# Fitting an antibody to a helix that is both oily and acidic

A surface that mixes hydrophobic side chains with carboxylates poses an awkward problem: covering the oily groups is favorable, but stripping water from the neighboring acids is costly. The target here, a polymerase nucleotidyl transferase domain-containing protein from Methanosarcinales, presented such a surface. Its site centered on a helix where methionines, a phenylalanine and a leucine lay among acidic residues and arginines.

Target sequence: MDKEEIIKIIRDEVSKEFGAERIKDVEYFGPCEGDDLDVIVYVEGINERNNDTMGVRMRLFDMFLEMDIDVLLRIARAKDDMCKEVVA

Starting antibody Fv: VH: EVQLVQSGAEVKKPGASVKVSCKASGYTSDREAIHWVRQAPGQGLEWIGGIFTKYDKIKYRQKFQGRVTMTADTSTSTVYMELSSLRSEDTAVYYCARRKIYDGSSDDESGYDVWGQGTLVTVSS VL: DVQVTQSPSSLSASVGDRVTITCRSSQSLLVFDGINMLSWYLHKPGKAPQLLIYEASKRASGVPDRFSGSGSGTDFTLTISSLQPEDFATYYCMQLYRRPLTFGQGTKVEIK

This is the structural model for those sequences.
């Protein structure tokens, strides 16, 4: 499974919980230090330690375990009104 | 309530194949994986492999690679495990077990929460 | 591969005894926010295994409160505070951190 497919799965599951419009950025890098991929998803208006956020992280951990893919996922808070923060 | 029902005991000669079925009954979802675990006489539990049908992912323990095949028939909610080139060391009780993917409920249990009743496979000359 | 090793391999005990079984992992099983991917099972001959403890310390539904799990990282403990007649069985730890999923070798608890 390639990186694009992994990111799509992560986006789909995060969107299911929070809505796609609240996903402001996705960063990824790796492989590194025992992980096939490290991913950070930036979501508007969330608390990183809430049950809803931790629930999505646990669901994705379970899914990737069953797919035999070692993904380190963090779901981080995005600032409100964050747009064009990064110009290509 | 979810139950896993396995096919009956089998007696096989060395070199043959065996195919064990595991049918899910009751409520099920596409967020479940079915795993196979065996116990040979006098031995502990041994993971054989698992199938996650939603993403068409199958993984076997390395020692069984090339001898084991897991398949699913979603129309009948049945998973199969086939083991070929049987040896006397393959004599064991074979279990299927469900692993439910966490779905956001705070009461979801991880691990193997539902098990089949077991299928004795005996390999003898 | 992640290996888990139980101690002891067997023990003899009487009804009412406190029983402690340990499980040591070759790698940390700790994931985010303090969750450890280790479970404990009870297995009796002729029966399917039964989930007792998940995430190292959480009791499965219907499991009596005399069963408790503790530990973090690489070292884990199952405790039976007061052994009952139905508790004579073989106990297994299992890691769910990485494939292949692996069980400990088992701890047989026998009546003295």
């Amino acid at each position: 499974m390639d990186k694009e497919e992994i990111i799509k799965i992560i986006r789909d599951e995060v969107s299911k919980e929070f809505g796609a419009e609240r996903i402001k950025d996705v960063e990824y890098f790796g492989p590194c230090e025992g992980d096939d991929l490290d991913v950070i998803v930036y979501v508007e208006g969330i608390n990183e330690r809430n049950n809803d956020t931790m629930g999505v992280r646990m669901r994705l951990f379970d899914m990737f375990l069953e797919m035999d893919i070692d993904v380190l996922l963090r779901i981080a808070r995005a600032k409100d009104d964050m747009c064009k923060e990064v110009v290509a | 309530e979810v139950q896993l029902v396995q096919s009956g005991a089998e007696v096989k000669k060395p070199g043959a194949s065996v195919k064990v079925s595991c049918k899910a009954s009751g409520y099920t979802s596409d967020r479940e994986a079915i795993h196979w675990v065996r116990q040979a006489p006098g031995q502990g539990l041994e993971w054989i492999g698992g199938i996650f049908t939603k993403y068409d992912k199958i993984k076997y323990r390395q020692k069984f690679q090339g001898r084991v095949t897991m398949t699913a028939d979603t129309s009948t909610s049945t998973v199969y495990m086939e083991l070929s080139s049987l040896r006397s060391e393959d004599t064991a009780v074979y279990y299927c077990a469900r692993r439910k993917i966490y779905d956001g409920s705070s009461d979801d249990e991880s691990g193997y929460d539902v098990w089949g009743q077991g299928t004795l496979v005996t390999v003898s000359s | 591969d992640v290996q888990v090793t139980q101690s002891p391999s067997s023990l003899s005990a009487s009804v009412g005894d406190r029983v402690t079984i340990t499980c040591r992992s070759s790698q940390s099983l700790l994931v985010f926010d303090g969750i450890n991917m280790l479970s404990w099972y009870l297995h009796k001959p002729g029966k399917a295994p039964q989930l007792l403890i998940y995430e190292a310390s959480k009791r499965a539904s219907g499991v009596p409160d005399r069963f408790s799990g503790s530990g973090s990282g690489t070292d884990f403990t199952l405790t039976i505070s007061s052994l009952q007649p139905e508790d004579f069985a073989t106990y297994y730890c299992m890691q769910l951190y990485r494939r292949p999923l692996t069980f400990g070798q088992g701890t047989k608890v026998e009546i003295k």

Residues were numbered sequentially along each chain, not by an antibody convention, and binder residues are marked heavy or light. Nothing was measured in a laboratory; every structure and every outcome was a computed prediction. Each mutant was made from the working design, the best one up to that point, and compared with it.

## 1. Heavy phenylalanine 52 to isoleucine

Frankly, the mutant changing heavy phenylalanine 52 to isoleucine looked like a large step backward in the prediction. Heavy Phe52, in CDR-H2, had rested against target Glu66 and Met67. The mutant could not be placed reliably on the target, so its contacts were unknown. Isoleucine is also hydrophobic, but its shorter, branched shape probably could not replace a broad, flat ring. The phenylalanine stayed.

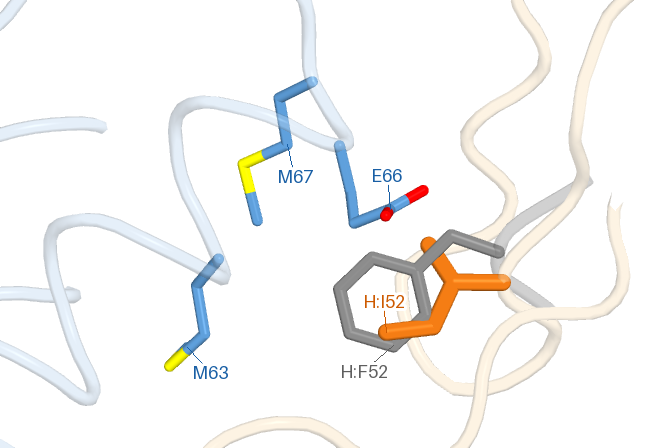
Heavy phenylalanine 52 to isoleucine, with the old side chain in gray, the new one in orange, and target Met63, Glu66 and Met67 in blue. Only one of the repeated predictions is pictured each time, with dashes for its possible hydrogen bonds; the discussion ignores those that don't recur across predictions.

## 2. Light phenylalanine 32 to alanine

Incorporating the swap of light phenylalanine 32 to alanine was predicted to reduce affinity. This CDR-L1 ring had covered target Met54, Arg57 and Met58 near one end of the helix, and no trustworthy complex emerged without it. Flexible methionines fit well around aromatic rings, and a lone methyl group presumably left that patch uncovered. The swap was dropped.

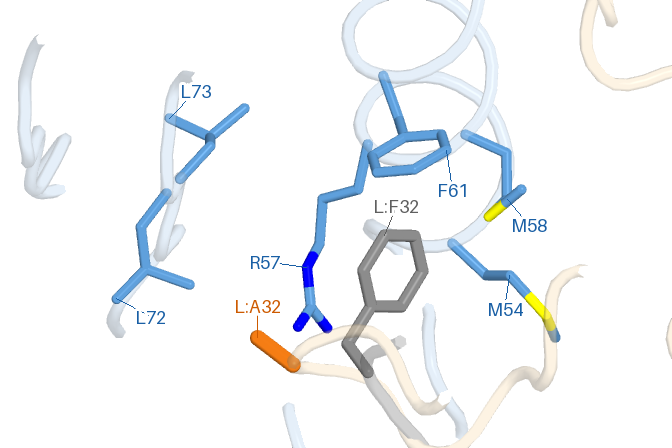
Light phenylalanine 32 to alanine, with target Met54, Arg57, Met58 and Phe61.

## 3. Heavy arginine 99 to lysine

The binder bearing the swap of heavy arginine 99 to lysine was expected to engage the target about as tightly as the working design. From CDR-H3, the arginine had formed salt bridges with target Asp62 and Glu66. Lysine kept the bridge to Glu66 but no longer reached Asp62, while light Tyr97 gained contact with target Phe61. A smaller positive group apparently sufficed here, but it offered no advantage, and arginine remained.

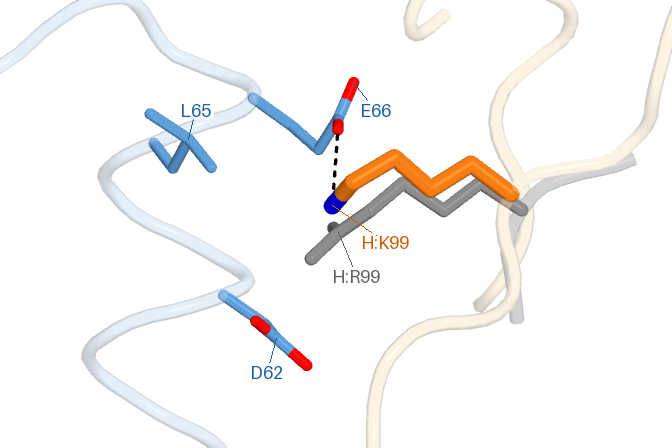
Heavy arginine 99 to lysine, with target Asp62, Leu65 and Glu66.

## 4. Heavy lysine 57 to serine

The mutant taking heavy lysine 57 to serine looked like an improvement in modelled binding. The long CDR-H2 lysine had leaned on target Met1 and Met67. Serine retained the Met67 contact and added a hydrogen bond to the backbone of target Glu66. Elsewhere, heavy Phe52 lost contact with target Met67, and heavy Lys59 lost its salt bridge to target Asp68. A short hydroxyl able to bond with the backbone may have suited this spot better than a flexible charge among methionines. This mutant became the working design.

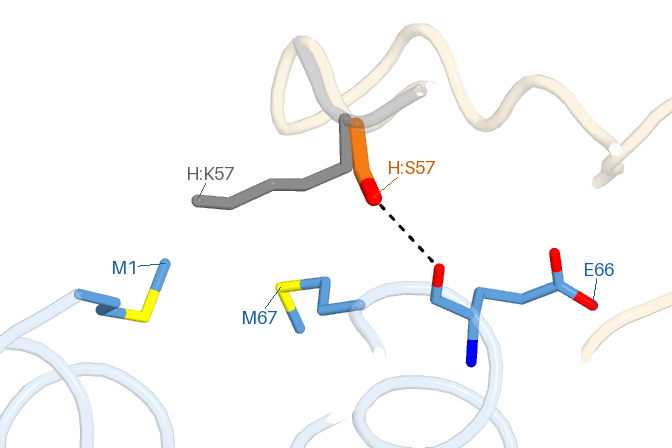
Heavy lysine 57 to serine, with target Met1, Glu66 and Met67.

## 5. Light tyrosine 97 to arginine

Changing light tyrosine 97 to arginine was predicted to leave affinity about the same. The CDR-L3 tyrosine had only grazed target Phe61 and Leu65. Arginine settled against Phe61, but light Phe32 slipped off target Met54 and light Arg98 lost its packing against target Asp70. The gain and losses may have cancelled, and the swap was not kept.

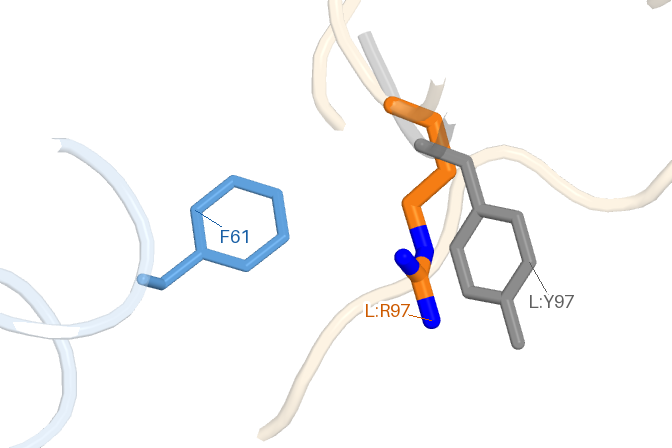
Light tyrosine 97 to arginine, beside target Phe61.

## 6. Light leucine 101 to valine

With light leucine 101 changed to valine, the binder was computed to hold the target about as tightly as the working design. The CDR-L3 leucine had touched target Leu65. Valine, a carbon shorter, made no consistent contact, but light Leu96 now packed against Leu65 and plausibly compensated. The working design was unchanged.

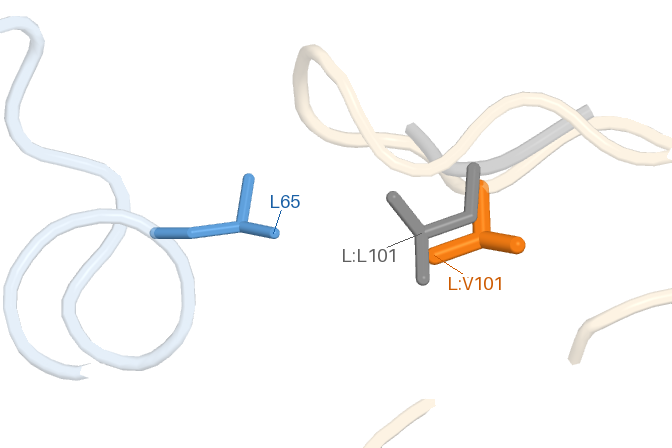
Light leucine 101 to valine, beside target Leu65.

## 7. Heavy tyrosine 102 to proline

The mutant taking heavy tyrosine 102 to proline looked like a step backward in predicted binding. This CDR-H3 tyrosine had lain across target Gly55, Met58 and Arg59 and made a backbone hydrogen bond to target Asp62. Proline touched Arg59 and Asp62 but lost that bond, as expected of a residue without an amide hydrogen.

Heavy Arg99 and light Arg98 also lost hydrogen bonds to the target backbone, at Asp62 and Gly34 respectively. Heavy Ile101 gained contact with target Glu66, and heavy Lys54 no longer crowded the like charge of target Lys16, but these changes evidently did not make up the difference. Tyrosine stayed.

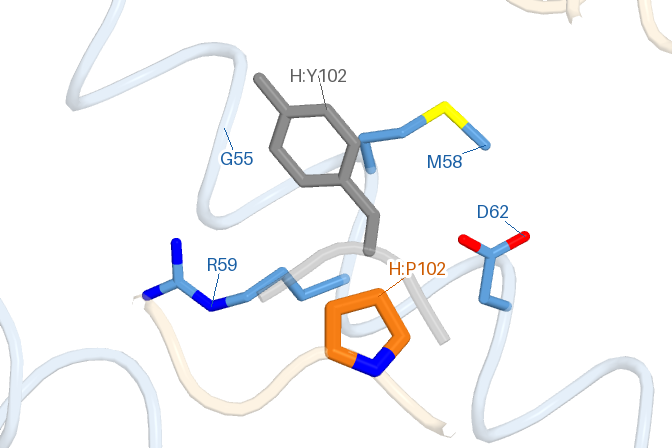
Heavy tyrosine 102 to proline, with target Gly55, Met58, Arg59 and Asp62.

## 8. Heavy tyrosine 102 to glycine

Incorporating the swap of heavy tyrosine 102 to glycine was expected to lower affinity. Glycine merely brushed target Arg59, and heavy Arg99 again lost its bond to the backbone of target Asp62, although light Asp33 gained a salt bridge with target Arg49. Glycine has an amide hydrogen, so the lack of one could not explain both results. More likely, both mutants missed the ring that covered the helix around target Gly55 and helped position the loop. Tyrosine was retained.

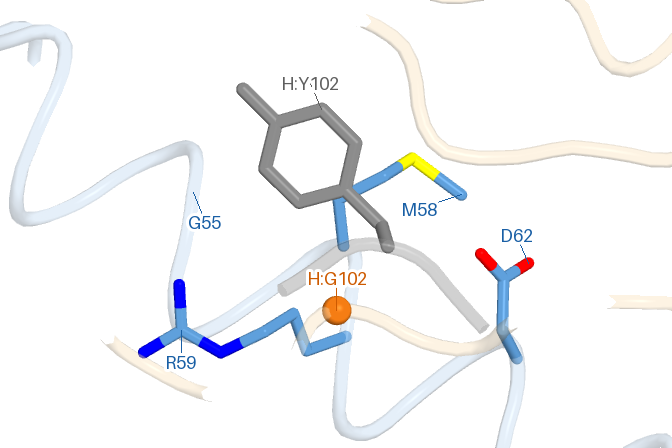
Heavy tyrosine 102 to glycine, with target Gly55, Met58, Arg59 and Asp62.

## 9. Heavy arginine 99 to phenylalanine and light arginine 98 to lysine

The binder bearing both heavy arginine 99 to phenylalanine and light arginine 98 to lysine was predicted to engage the target far less tightly than the working design. Heavy Arg99 had paired with target Asp62 and Glu66, while light Arg98, in CDR-L3, had bridged to target Asp70 and bonded to the backbone of target Gly34. The mutant had no dependable binding orientation. The light swap preserved charge, so an uncharged ring facing the helix acids was the likelier culprit, though neither swap was tested alone. Both were discarded.

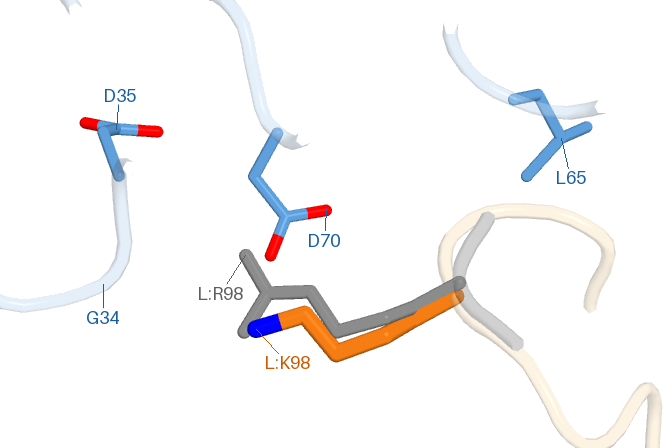
Light arginine 98 to lysine, with target Gly34, Asp35, Leu65 and Asp70.

## 10. Heavy histidine 35 to glutamate and light leucine 96 to methionine

Honestly, the mutant combining heavy histidine 35 to glutamate with light leucine 96 to methionine looked like a major setback in the computation. Heavy His35, in CDR-H1, had hydrogen-bonded to target Glu66, whereas light Leu96 had only skimmed target Phe61 and Leu65. The new complex was too uncertain to interpret. Repulsion between the introduced carboxylate and Glu66 was a plausible cause, but the methionine could not be cleared. Neither swap was kept.

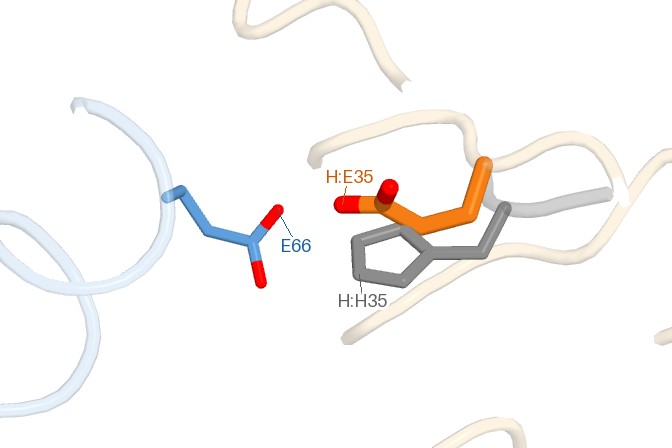
Heavy histidine 35 to glutamate, beside target Glu66.

## 11. Heavy aspartate 108 to tyrosine

Changing heavy aspartate 108 to tyrosine was predicted to boost affinity greatly. The CDR-H3 aspartate had made no lasting contact with the target, whereas tyrosine reached target Asp62 and formed a hydrogen bond. The benefit probably came from giving that acid a neutral donor, perhaps helped by removing a negative charge from a loop facing acidic residues. The swap joined heavy Ser57 in the working design.

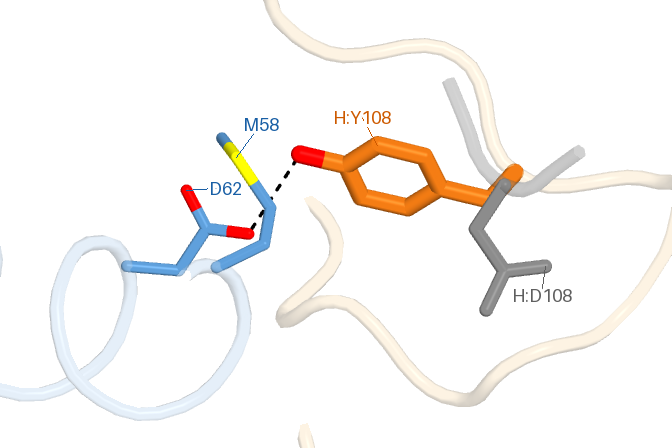
Heavy aspartate 108 to tyrosine, with target Met58 and Asp62.

## 12. Heavy arginine 31 to aspartate and light arginine 99 to leucine

The binder bearing heavy arginine 31 to aspartate together with light arginine 99 to leucine was modelled as engaging the target more tightly than the working design. Heavy Arg31, in CDR-H1, had bridged to target Glu13 but sat near the positive charges of target Lys16 and Arg59. Aspartate instead formed a salt bridge with Arg59.

Light Arg99, in CDR-L3, had paired with target Glu66 and bonded to the target backbone at Leu65 and Glu66. Leucine gave up those polar links and nestled against target Leu65 and Asp68. Meanwhile, heavy Phe52 gained contact with target Met63 and heavy Tyr102 gained a backbone hydrogen bond to target Arg59, although heavy Lys54 now lay near that arginine's like charge. Better charge matching, hydrophobic packing or both could have been responsible. The swaps were carried forward together.

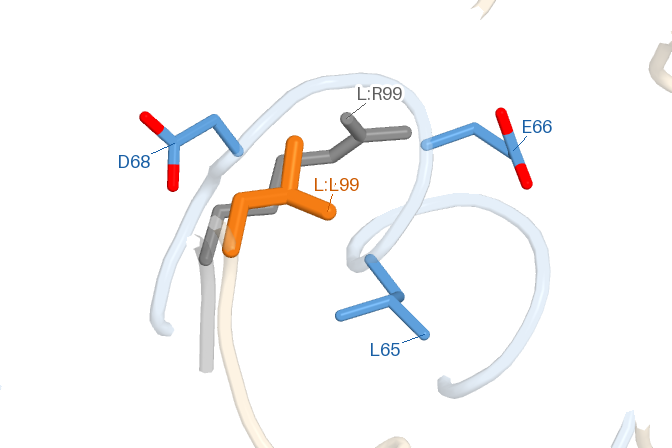
Light arginine 99 to leucine, with target Leu65, Glu66 and Asp68.

## 13. Light methionine 37 to isoleucine

The mutant taking light methionine 37 to isoleucine looked like a wash in the prediction. Either side chain at this CDR-L1 position met target Phe61, suggesting some tolerance for hydrophobic shape. Heavy Arg99 shifted its packing from target Glu66 to Leu65, light Asp33 lost a salt bridge with target Arg57, and light Ile35 left target Met54, with little net effect. Methionine stayed.

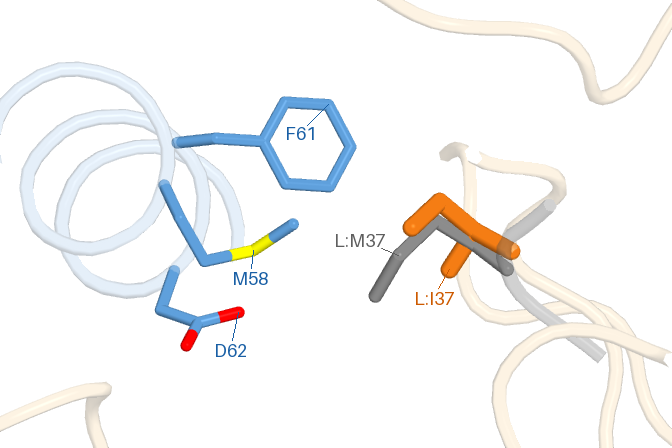
Light methionine 37 to isoleucine, with target Met58, Phe61 and Asp62.

## 14. Light aspartate 33 to glutamate

Incorporating the swap of light aspartate 33 to glutamate was not expected to alter affinity appreciably. The CDR-L1 aspartate had contacted target Met54 and paired with target Arg57. The longer glutamate lost that pairing and scarcely met Met54. The salt bridge therefore seemed to contribute little, as is common where water can compete. The swap was set aside.

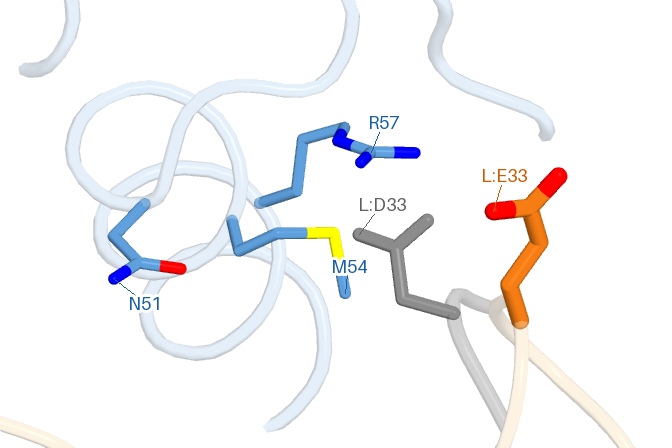
Light aspartate 33 to glutamate, with target Asn51, Met54 and Arg57.

## 15. Heavy alanine 33 to serine

With heavy alanine 33 changed to serine, the binder was predicted to grip the target about as tightly as the working design. The CDR-H1 alanine had sat against target Glu66. Serine kept that contact and added a hydrogen bond, but heavy His35 and Arg99 stopped packing against the same glutamate. An extra donor may have had little to offer an acid already well supplied with partners. Alanine remained.

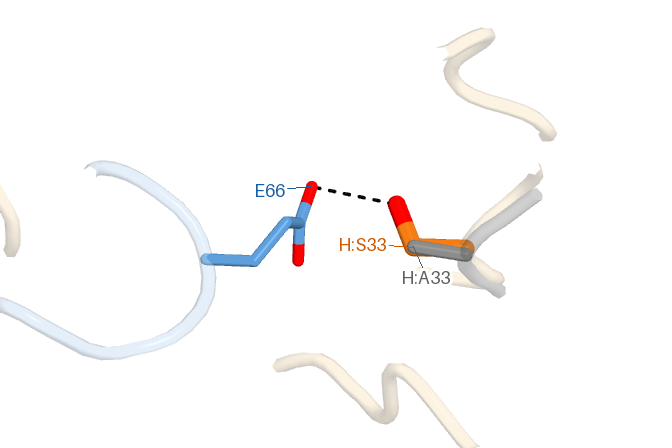
Heavy alanine 33 to serine, beside target Glu66.

## 16. Heavy arginine 99 to valine and heavy lysine 100 to tyrosine

The mutant pairing heavy arginine 99 to valine with heavy lysine 100 to tyrosine looked like a large step backward in computed binding. Heavy Arg99 had bridged target Asp62 and Glu66, while heavy Lys100 had hardly reached Asp62. No convincing arrangement of the complex was found. Since lysine had been tolerated at heavy position 99 and both mutants with an uncharged residue there fared badly, loss of that charge was a reasonable explanation, though each carried a second swap. Neither change was adopted.

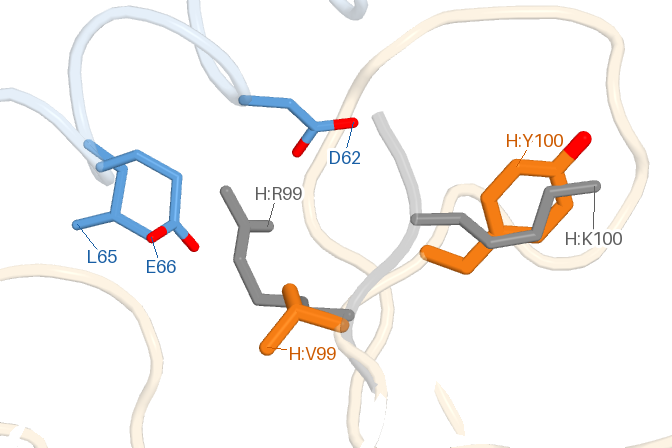
Heavy arginine 99 to valine and heavy lysine 100 to tyrosine, laid onto the earlier design's pose, with target Asp62, Leu65 and Glu66.

## The best design and what the target favored

The best design was mutant 12, which carried heavy Asp31, Ser57 and Tyr108 and light Leu99. It ranked far above the start, and its interface was predicted with confidence.

Final sequence: VH: EVQLVQSGAEVKKPGASVKVSCKASGYTSDDEAIHWVRQAPGQGLEWIGGIFTKYDSIKYRQKFQGRVTMTADTSTSTVYMELSSLRSEDTAVYYCARRKIYDGSSDYESGYDVWGQGTLVTVSS VL: DVQVTQSPSSLSASVGDRVTITCRSSQSLLVFDGINMLSWYLHKPGKAPQLLIYEASKRASGVPDRFSGSGSGTDFTLTISSLQPEDFATYYCMQLYRLPLTFGQGTKVEIK

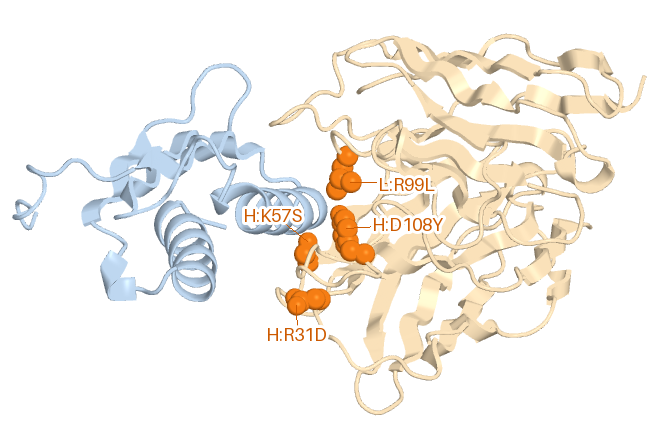
The whole final complex, with the target in pale blue, the binder in pale orange, and side chains that differ from the start as orange spheres.

The predictions favored a binder that surrounded target Asp62 and Glu66 with complementary partners: a positive side chain at heavy 99, hydrogen bonds from heavy His35 and Tyr108, and a small hydroxyl at heavy 57 for the target backbone. Around these, they favored aromatic cover, with heavy Phe52 by target Met63 and Glu66, heavy Tyr102 over target Gly55 and Met58, and light Phe32 on target Met54 and Met58. An acid at heavy 31 facing target Arg59 and a leucine at light 99 facing target Leu65 were favored as a pair.

Heavy 33 and light 33, 37, 97 and 101 tolerated the swaps tried without benefit. The predictions argued against replacing the three covering rings with smaller side chains and, less certainly because those swaps came in pairs, against removing the charge at heavy 99 or placing an acid beside target Glu66.